Scientist: The target is a DUF2642 domain-containing protein from Bacillales: MDDQQQSVEFVSNFDPFVYQTLTSAVGGKIVVQLSNNSVVTGVLKEVVPDHIVVEKNGTPFYVRIQQIIWVSPASHK

The starting antibody Fv, numbered sequentially along each chain, is: VH: QVQLQQSGPELVRPGVSVKISCKGSGHTFTNVDLHWVRQSHVKSLEWIGVISAGNGKTNYNQRFKGKATMTVDKSSSTAYLELARLTSEDSAIYYCSRDDGSLEDGLGYWGQGTTLTVSS VL: DIMLTQSPLSLPVSLGDQASISCRSSQGPNPGVLIFLLEWYLQKPGQSPKLLIYKASNRFSGVPDRFSGSGSGTDFILKISRVEAEDLGVYYCFQGLDEPLTFGGGTKLEIK

Computed backbone of the complex, before any changes:
């Protein structure tokens, strides 16, 4: 099997332990630091292999997992 | 320019309900969270809750569950706060407030306040 | 609930003085991220609150640079480098980290 073509040497940014941790936080408010130094907050609506959905003010924001430096819950509950 | 215009003052008797409105203008209403905050002489500023104008999802301060009901009407760009079973302890100025829809901003826009007086 | 305790409750100043207002939170479940959701508001007499500072240190649009915020963990400070008459009123800190969202009790900045 050869990916050098063009299948685009696309390395999925899937990290199963980060993914598992994020999945357990779905429905809760989170704080996220992004690689561009922005910090965003909102409700974690969905986690898929390459991004999360953070909802703020009724608006979904699709945040690539590879751009996340850290995620912290806004509260332990 | 963003403006939040609230309904006028209310003087009511204990036990009734009141519905306060907050009409937005000046930009898109559907991308914001709307907060309700009350201010009394005794407890100063208390957060009542937040409603997402986009989908109507609410989060209430537990102290106001059963007392307050927040709704939005997107077609008129108006949020509502209904307060039930009023007592004199509910006398306060009620504010609506919102952000500008960005992820990094606080509550930059506030209504003028609606004074509620509950007297026997 | 996160309780925000402000001090002093009243701060008499002369115009042109520097003023410092403190906000301390109770230990919340994640105080390391409170700085990203800590805000300061000014309420002038007869007016609604107005946002001054968000994310502990970022000035909101139109806020003069004589206002500055700092802090980390559970301890935050708002400074006004040269108080002007338009700065008088009650200052509140606010946390958006954990529900219920809460305000501090207020600090009244007034002429002595």
């Amino acid at each position: 099997m050869d990916d050098q073509q063009q299948s685009v040497e696309f390395v999925s940014n899937f990290d199963p332990f980060v993914y598992q941790t994020l999945t357990s936080a779905v429905g809760g408010k989170i704080v996220v630091q992004l690689s561009n130094n922005s910090v965003v907050t909102g409700v974690l609506k969905e986690v898929v292999p390459d991004h999360i959905v953070v909802e703020k003010n009724g608006t979904p924001f699709y945040v690539r997992i590879q751009q996340i430096i850290w995620v912290s819950p806004a509260s332990h509950k | 320019q963003v403006q939040l215009q609230q309904s006028g003052p209310e003087l009511v008797r204990p036990g009734v309900s009141v519905k306060i409105s907050c009409k937005g203008s000046g930009h898109t209403f559907t991308n914001v969270d709307l907060h309700w905050v009350r201010q009394s002489h005794v407890k100063s500023l208390e957060w009542i809750g937040v409603i997402s104008a986009g989908n109507g999802k609410t989060n209430y301060n537990q102290r106001f569950k059963g007392k307050a009901t927040m709704t939005v009407d997107k077609s008129s760009s108006t949020a509502y706060l209904e307060l039930a079973r009023l007592t004199s302890e509910d006398s306060a100025i009620y504010y609506c407030s919102r952000d500008d829809g960005s992820l990094e901003d606080g509550l930059g826009y506030w209504g003028q306040g609606t004074t509620l007086t509950v007297s026997s | 609930d996160i309780m925000l305790t402000q001090s002093p409750l009243s701060l008499p100043v002369s115009l042109g003085d520097q003023a410092s207002i403190s906000c301390r939170s109770s230990q919340g479940p994640n105080p390391g991220v409170l700085i990203f959701l800590l805000e300061w508001y000014l309420q002038k007499p007869g007016q609604s609150p107005k946002l001054l500072i968000y994310k502990a240190s970022n000035r909101f649009s139109g806020v003069p640079d004589r206002f500055s915020g700092s802090g980390s963990g559970t301890d935050f400070i708002l400074k006004i480098s040269r108080v002007e008459a338009e700065d008088l009123g009650v200052y509140y800190c606010f946390q958006g980290l954990d529900e219920p969202l809460t305000f501090g009790g207020g600090t009244k900045l007034e002429i002595k």

Every structure and binding outcome here comes from computation rather than experiment.

What would you expect from heavy Asp99→Thr with light Leu97→Arg?

Colleague: Expect weaker binding, likely. Heavy Asp99 forms a salt bridge with target Lys56 and a hydrogen bond with target Asn57, while light Leu97 rests against target Ala74. The variant has no reliable pose, so the lost negative charge and the bulky arginine are both only suspects. The starting design remains our baseline.

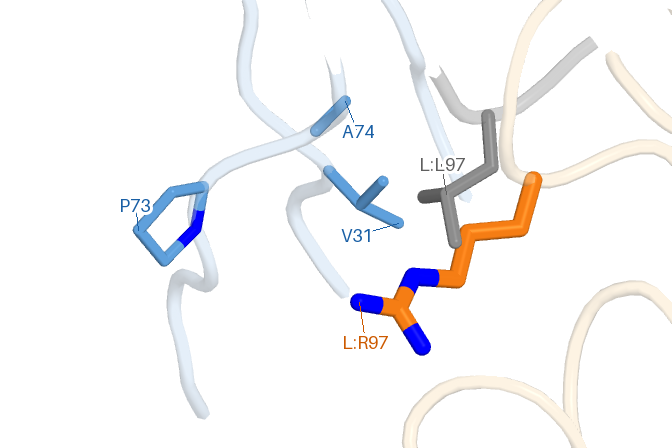
Light Leu97→Arg is shown near target Val31, Pro73 and Ala74, with the old side chain gray, the new one orange and target residues blue. Throughout, dashed lines are the polar contacts of just the one model drawn; the text follows the consensus of the predictions, so the two can differ.

Scientist: Would heavy Gly54→Asn with light Pro29→Asn disrupt binding?

Colleague: No, predicted binding looks undisturbed. Heavy Gly54 has no stable contact, and asparagine only grazes target Gly58 and Thr59. Light Asn29 lies against target Ser75, as proline does, and also reaches target His76. These small additions bring no clear gain, so the baseline stays.

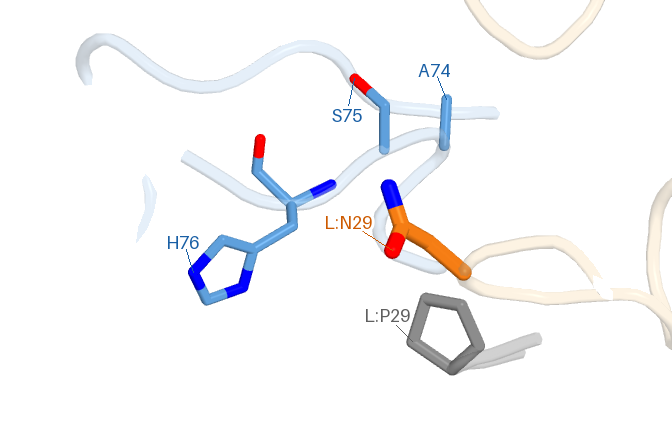
Light Pro29→Asn is shown beside target Ala74, Ser75 and His76.

Scientist: Would heavy Gly54→Asp with heavy Asp99→Tyr be a step backward?

Colleague: Yes, predicted binding worsens, and no dependable pose emerges. Tyrosine cannot replace the salt bridge from heavy Asp99 to target Lys56. Both variants that remove this aspartate suffer, which suggests its charge matters, though each carries a second mutation.

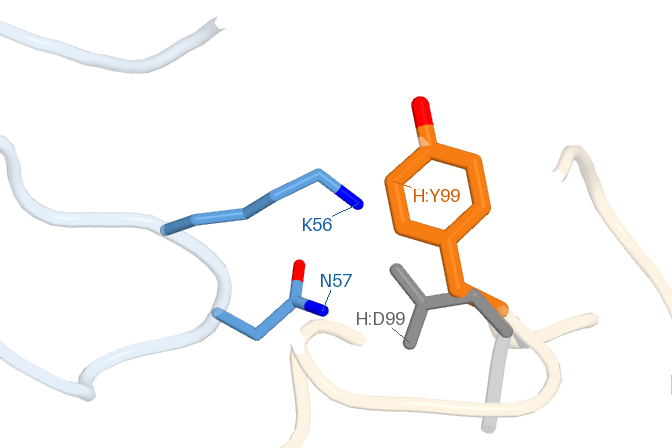
Heavy Asp99→Tyr is laid onto the baseline pose beside target Lys56 and Asn57.

Scientist: Does heavy Leu103→Gln with light Asn30→Phe strengthen the hold on the target?

Colleague: No, modelled binding gets weaker. Heavy Leu103 nestles against target Val40, Lys56 and Phe61, while light Asn30 hydrogen-bonds to target Ser72 and the Pro73 backbone. The variant's placement is uncertain, but both swaps look mismatched: a polar amide at a largely greasy patch, and a nonpolar ring where hydrogen bonds form.

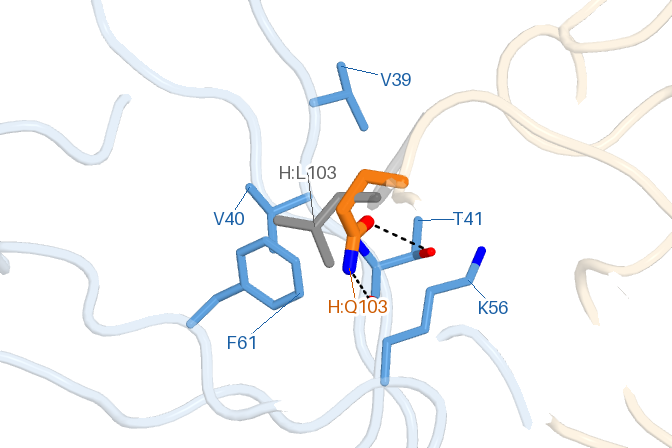
Heavy Leu103→Gln is shown with target Val40, Lys56 and Phe61.

Scientist: Would you expect heavy Asp33→Asn with light Val33→Trp to help engagement?

Colleague: No, it is predicted to hinder engagement severely. Heavy Asp33 touches and hydrogen-bonds to target Asn57, and light Val33 fits against target Val31 and Trp70. Tryptophan may be too large there, or the aspartate's charge may matter. Without a trustworthy pose, neither idea can be checked.

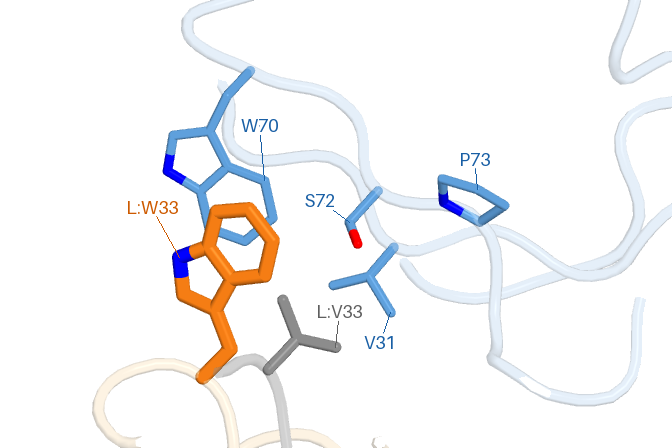
Light Val33→Trp is shown with target Val31, Trp70, Ser72 and Pro73.

Scientist: What would you expect from heavy Ser52→Asn with light Gly32→Phe?

Colleague: Expect stronger binding, probably. Heavy Ser52 hydrogen-bonds to the backbone of target Gly58, whereas the longer asparagine bonds to both target Thr59 and the Asn57 backbone. Light position 32 has no stable contact before or after.

Elsewhere, heavy Asp33 gains a salt bridge to target Lys56, and light Gly28 and Asn30 form backbone hydrogen bonds with target His76 and Ala74, respectively. Heavy Glu104 loses its bond to target Ser38, and light Pro29 and Leu37 loosen from target Ser75 and Thr41. The benefit may come from this wider resettling. Both mutations enter the baseline.

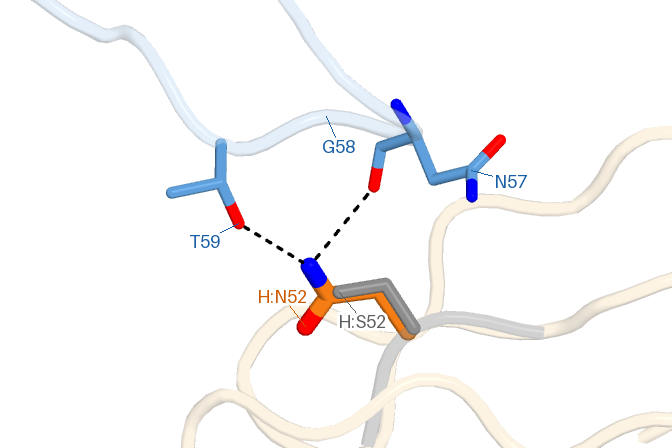
Heavy Ser52→Asn is shown near target Asn57, Gly58 and Thr59, with the old binder laid onto the new pose.

Scientist: Would light Phe36→Leu with light Leu97→Phe disrupt binding?

Colleague: Yes, predicted binding is badly disrupted, with no settled pose. Light Phe36 lies against target Val39 and Trp70. Light Leu97 touches target Ala74 and bonds through its backbone to target Lys29. Removing a ring may leave a gap at the first site, and adding one may crowd the second.

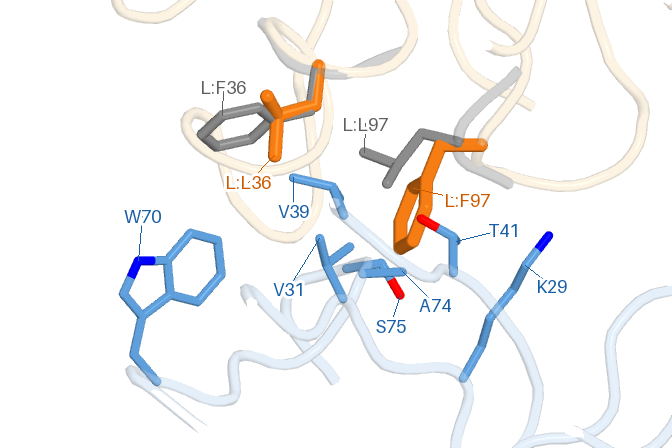
Light Phe36→Leu and Leu97→Phe are laid onto the baseline pose near target Lys29, Val39, Trp70 and Ala74.

Scientist: Would light Val33→Leu with light Leu97→Thr be a step backward?

Colleague: Yes, computed binding worsens sharply, and the variant cannot be placed reliably. Leucine keeps light position 33 hydrophobic but may be too long beside target Val31 and Trp70. At light position 97, the shorter, more polar threonine may cover target Ala74 poorly. Either could be responsible.

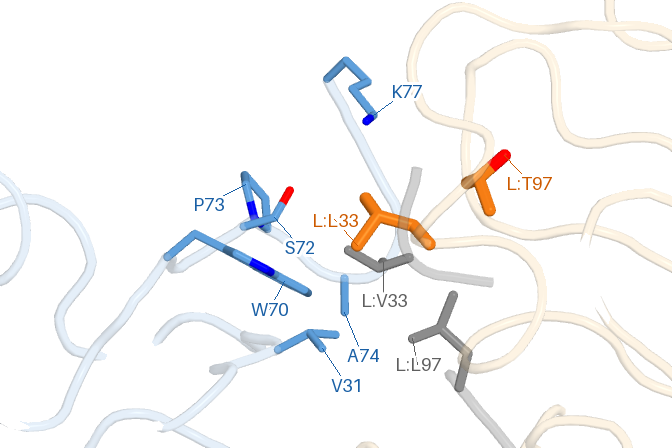
Light Val33→Leu and Leu97→Thr are shown with target Val31, Trp70 and Ala74.

Scientist: Does heavy Asn59→Asp with light Phe36→Gln strengthen the hold?

Colleague: No, predicted binding gets much weaker. Heavy Asn59 hydrogen-bonds to target Asn57, and aspartate's side chain can accept such bonds but cannot donate them. Glutamine takes away the aromatic face that meets target Val39 and Trp70. Both are plausible costs, though there is no credible pose to inspect.

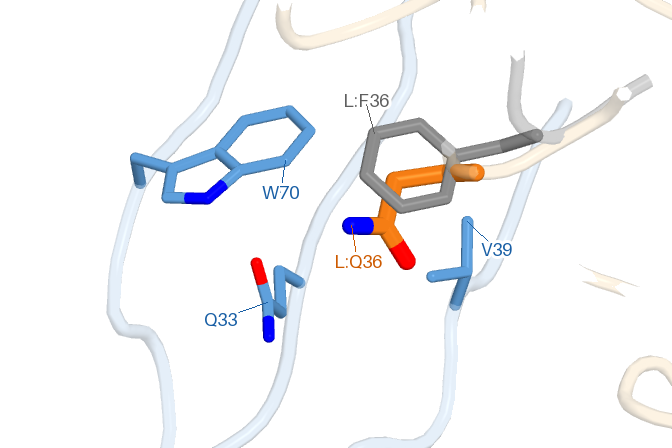
Light Phe36→Gln is shown with target Gln33, Val39 and Trp70.

Scientist: Would you expect heavy Asn55→Leu with heavy Gly106→Gln to help?

Colleague: Yes, it is predicted to help. Heavy position 55 trades a hydrogen bond to the backbone of target Gly58 for packing against that residue. Glycine leaves its backbone exposed, which may give leucine a surface to lie on. Heavy position 106 makes no lasting contact either way, so its share is unclear. Both mutations carry forward.

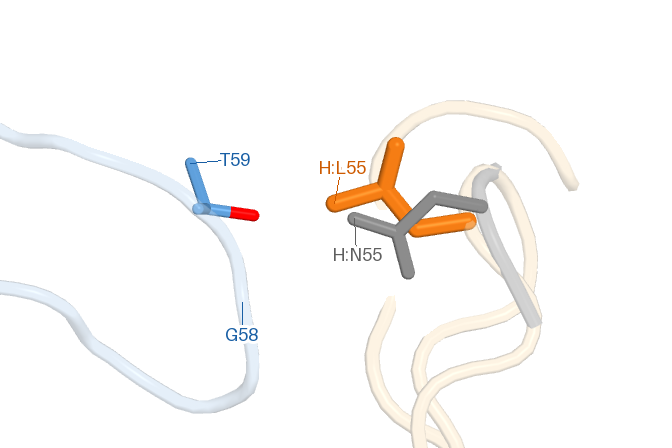
Heavy Asn55→Leu is shown beside target Gly58 and Thr59.

Scientist: What would you expect from light Asp98→Val alone?

Colleague: Expect stronger binding, probably. The aspartate only brushes target Lys29 and Ser75, and valine only brushes target Ala74 and Ser75, so direct contacts explain little. Removing a charge with no firm partner may help. Farther away, heavy Lys57 gains a salt bridge to target Glu55, while heavy Asn59 loses its bond to target Asn57. The valine joins the baseline.

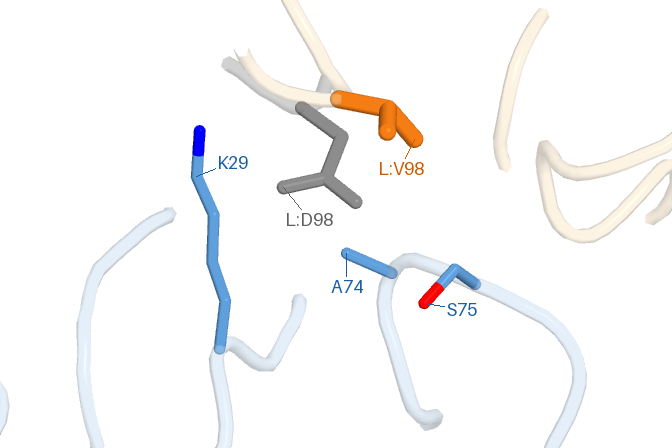
Light Asp98→Val is shown with target Lys29, Ala74 and Ser75.

Scientist: Would heavy Lys57→Tyr with light Asn30→Thr disrupt binding?

Colleague: Yes, modelled binding is severely disrupted, leaving no convincing pose. Heavy Lys57 pairs with target Glu55 and leans on target Gly58, and tyrosine changes both its charge and shape. Light Asn30 hydrogen-bonds to target Ser72, Pro73 and Ala74, a network the shorter, branched threonine may not sustain.

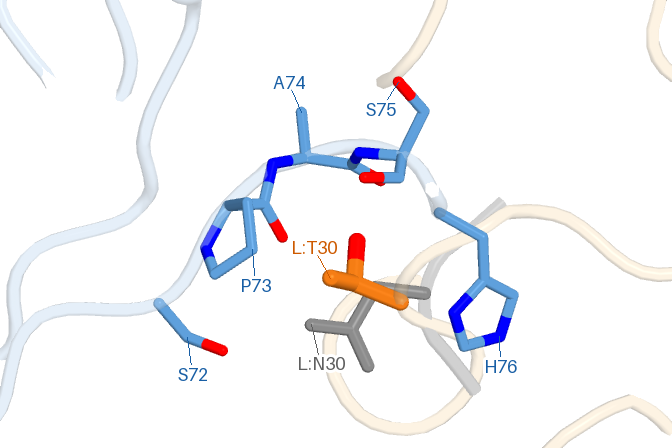
Light Asn30→Thr is laid onto the baseline pose along target Ser72 to His76.

Scientist: Would heavy Leu55→Asn with light Pro29→Lys be a step backward?

Colleague: Yes, predicted binding worsens greatly. Back as asparagine, heavy position 55 merely skims target Asn57 and Gly58, although heavy Asn52 gains packing on target Asn57. Light Lys29 presses against target His76, which proline only grazes, but light Gly28 and Asn30 lose their backbone bonds to target His76 and Ala74, and light Pro31 loses its packing on that histidine. Proline's rigidity may support this loop, though the lost leucine could matter too.

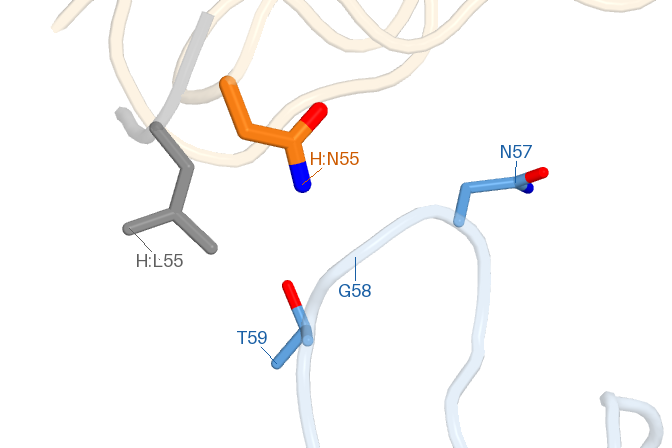
Heavy Leu55→Asn is shown with target Asn57, Gly58 and Thr59.

Scientist: Does heavy Lys57→Tyr by itself strengthen the hold?

Colleague: No, computed binding gets far weaker, with no reliable pose. Tyrosine cannot form the salt bridge to target Glu55, and its ring may not fit where the flexible lysine lies against target Gly58. Since this mutation does so much harm alone, the earlier pair tells us little about light Asn30→Thr.

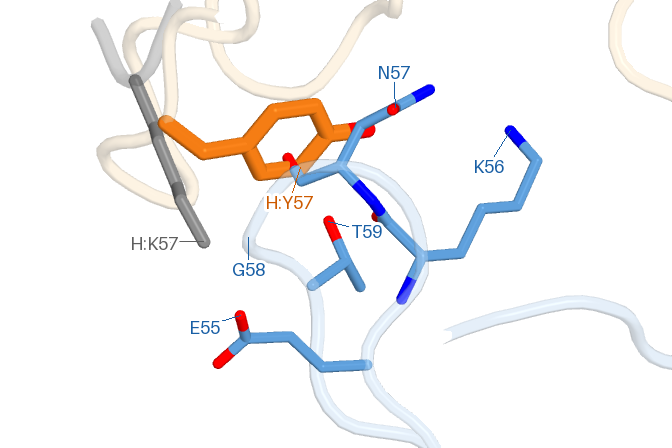
Heavy Lys57→Tyr is laid onto the baseline pose along target Glu55 to Thr59.

Scientist: Would you expect light Phe36→Tyr with light Leu37→His to help engagement?

Colleague: Yes, the prediction is that it helps. Tyrosine preserves the aromatic packing against target Val39 and Trp70. Light Leu37 hardly reaches target Thr41, whereas histidine both packs against it and hydrogen-bonds to it, a plausible source of the gain, though the mutations come together.

Light Asn30 also gains a bond to target His76, while light Pro31 loses its packing there. Heavy Lys57 loses its salt bridge to target Glu55, so that bridge seems dispensable, and the trouble with heavy Lys57→Tyr may be shape. Both light-chain mutations enter the baseline.

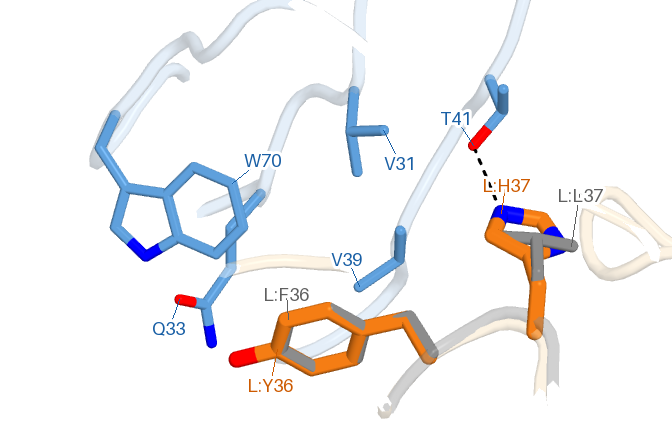
Light Phe36→Tyr and Leu37→His are shown with target Val39, Thr41 and Trp70.

Scientist: What would you expect from light Gly28→Arg with light Asn30→Val?

Colleague: Expect much weaker binding, likely. Light Gly28 pairs its backbone with that of target His76, which arginine scarcely touches. Light Val30 rests against target Pro73, Ser75 and His76, but all of asparagine's hydrogen bonds to target Ser72, Pro73, Ala74 and His76 vanish. Packing alone seems a poor substitute along this stretch.

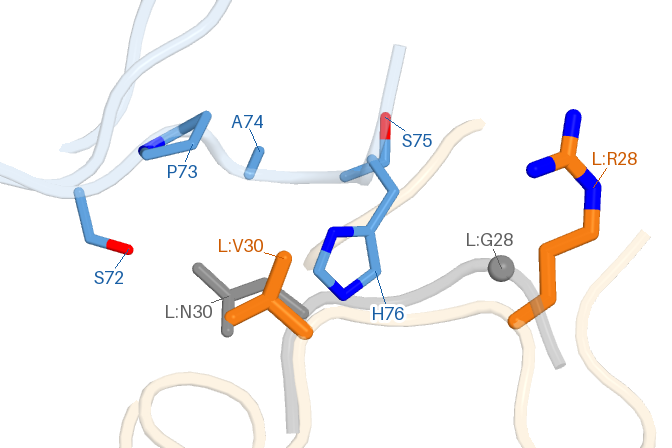
Light Gly28→Arg and Asn30→Val are shown along target Ser72 to His76.

Scientist: Would light Leu97→Phe alone disrupt binding?

Colleague: Yes, predicted binding is badly disrupted. Phenylalanine keeps the backbone bond to target Lys29 and the contact with target Ala74, and heavy Ser102 gains a backbone bond to target Lys56. However, light Gly28 loses its bond to target His76, and light Asn30 loses those to target Ala74 and His76. The larger ring may push that target segment out of register with the neighbouring light-chain loop. The baseline keeps leucine.

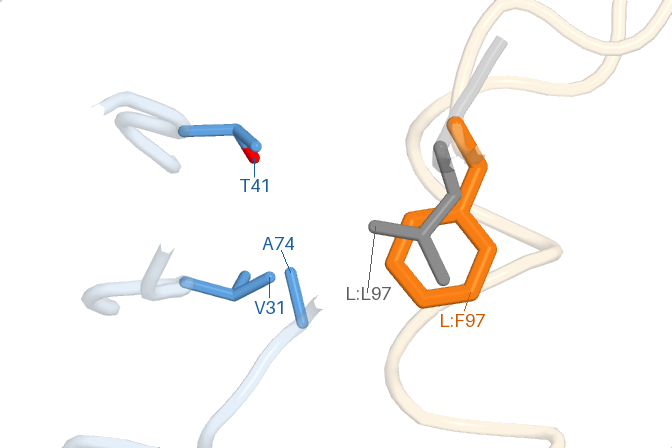
Light Leu97→Phe is shown with target Val31, Thr41 and Ala74.

Scientist: Which design comes out best overall?

Colleague: The current baseline, with heavy Ser52→Asn, Asn55→Leu and Gly106→Gln, plus light Gly32→Phe, Phe36→Tyr, Leu37→His and Asp98→Val. Its predicted binding is far better than the starting design's, and its interface is modelled with confidence.

Its sequence is: VH: QVQLQQSGPELVRPGVSVKISCKGSGHTFTNVDLHWVRQSHVKSLEWIGVINAGLGKTNYNQRFKGKATMTVDKSSSTAYLELARLTSEDSAIYYCSRDDGSLEDQLGYWGQGTTLTVSS VL: DIMLTQSPLSLPVSLGDQASISCRSSQGPNPFVLIYHLEWYLQKPGQSPKLLIYKASNRFSGVPDRFSGSGSGTDFILKISRVEAEDLGVYYCFQGLVEPLTFGGGTKLEIK

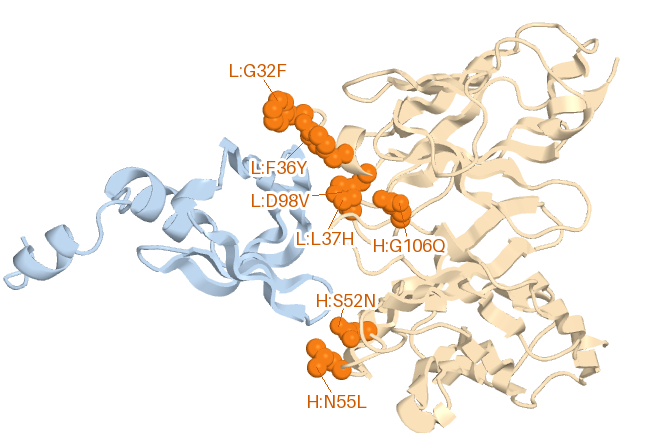
The whole final complex is shown with the target pale blue, the binder pale orange and the side chains that differ from the start as orange spheres.

Scientist: So what does this target want from a binder?

Colleague: On the heavy chain, the predictions favor negative charge around target Lys56, supplied by heavy Asp33, Asp99 and Asp105. They favor amides at heavy positions 52 and 59 to hydrogen-bond with target Asn57, heavy Leu55 and Lys57 lying against target Gly58, and hydrophobic heavy Leu103 on target Val40 and Phe61.

On the light chain, they favor compact Val33 and an aromatic ring at position 36 over target Val31, Val39 and Trp70, with light Phe32 also reaching that tryptophan in the final model. Light His37 offers target Thr41 a polar partner, and light Gly28 and Asn30 hydrogen-bond along target Ser72 to His76. Nearby, leucine suits light position 97, and valine is preferred to aspartate at light position 98.

The clearest things to avoid are heavy Lys57→Tyr and light Leu97→Phe, each predicted to be very harmful alone. With less certainty, because the evidence comes from pairs, the predictions also disfavor removing heavy Asp33 or Asp99, making heavy Leu103 polar, enlarging light Val33, losing the ring at light position 36, or giving up the hydrogen bonds of light Asn30.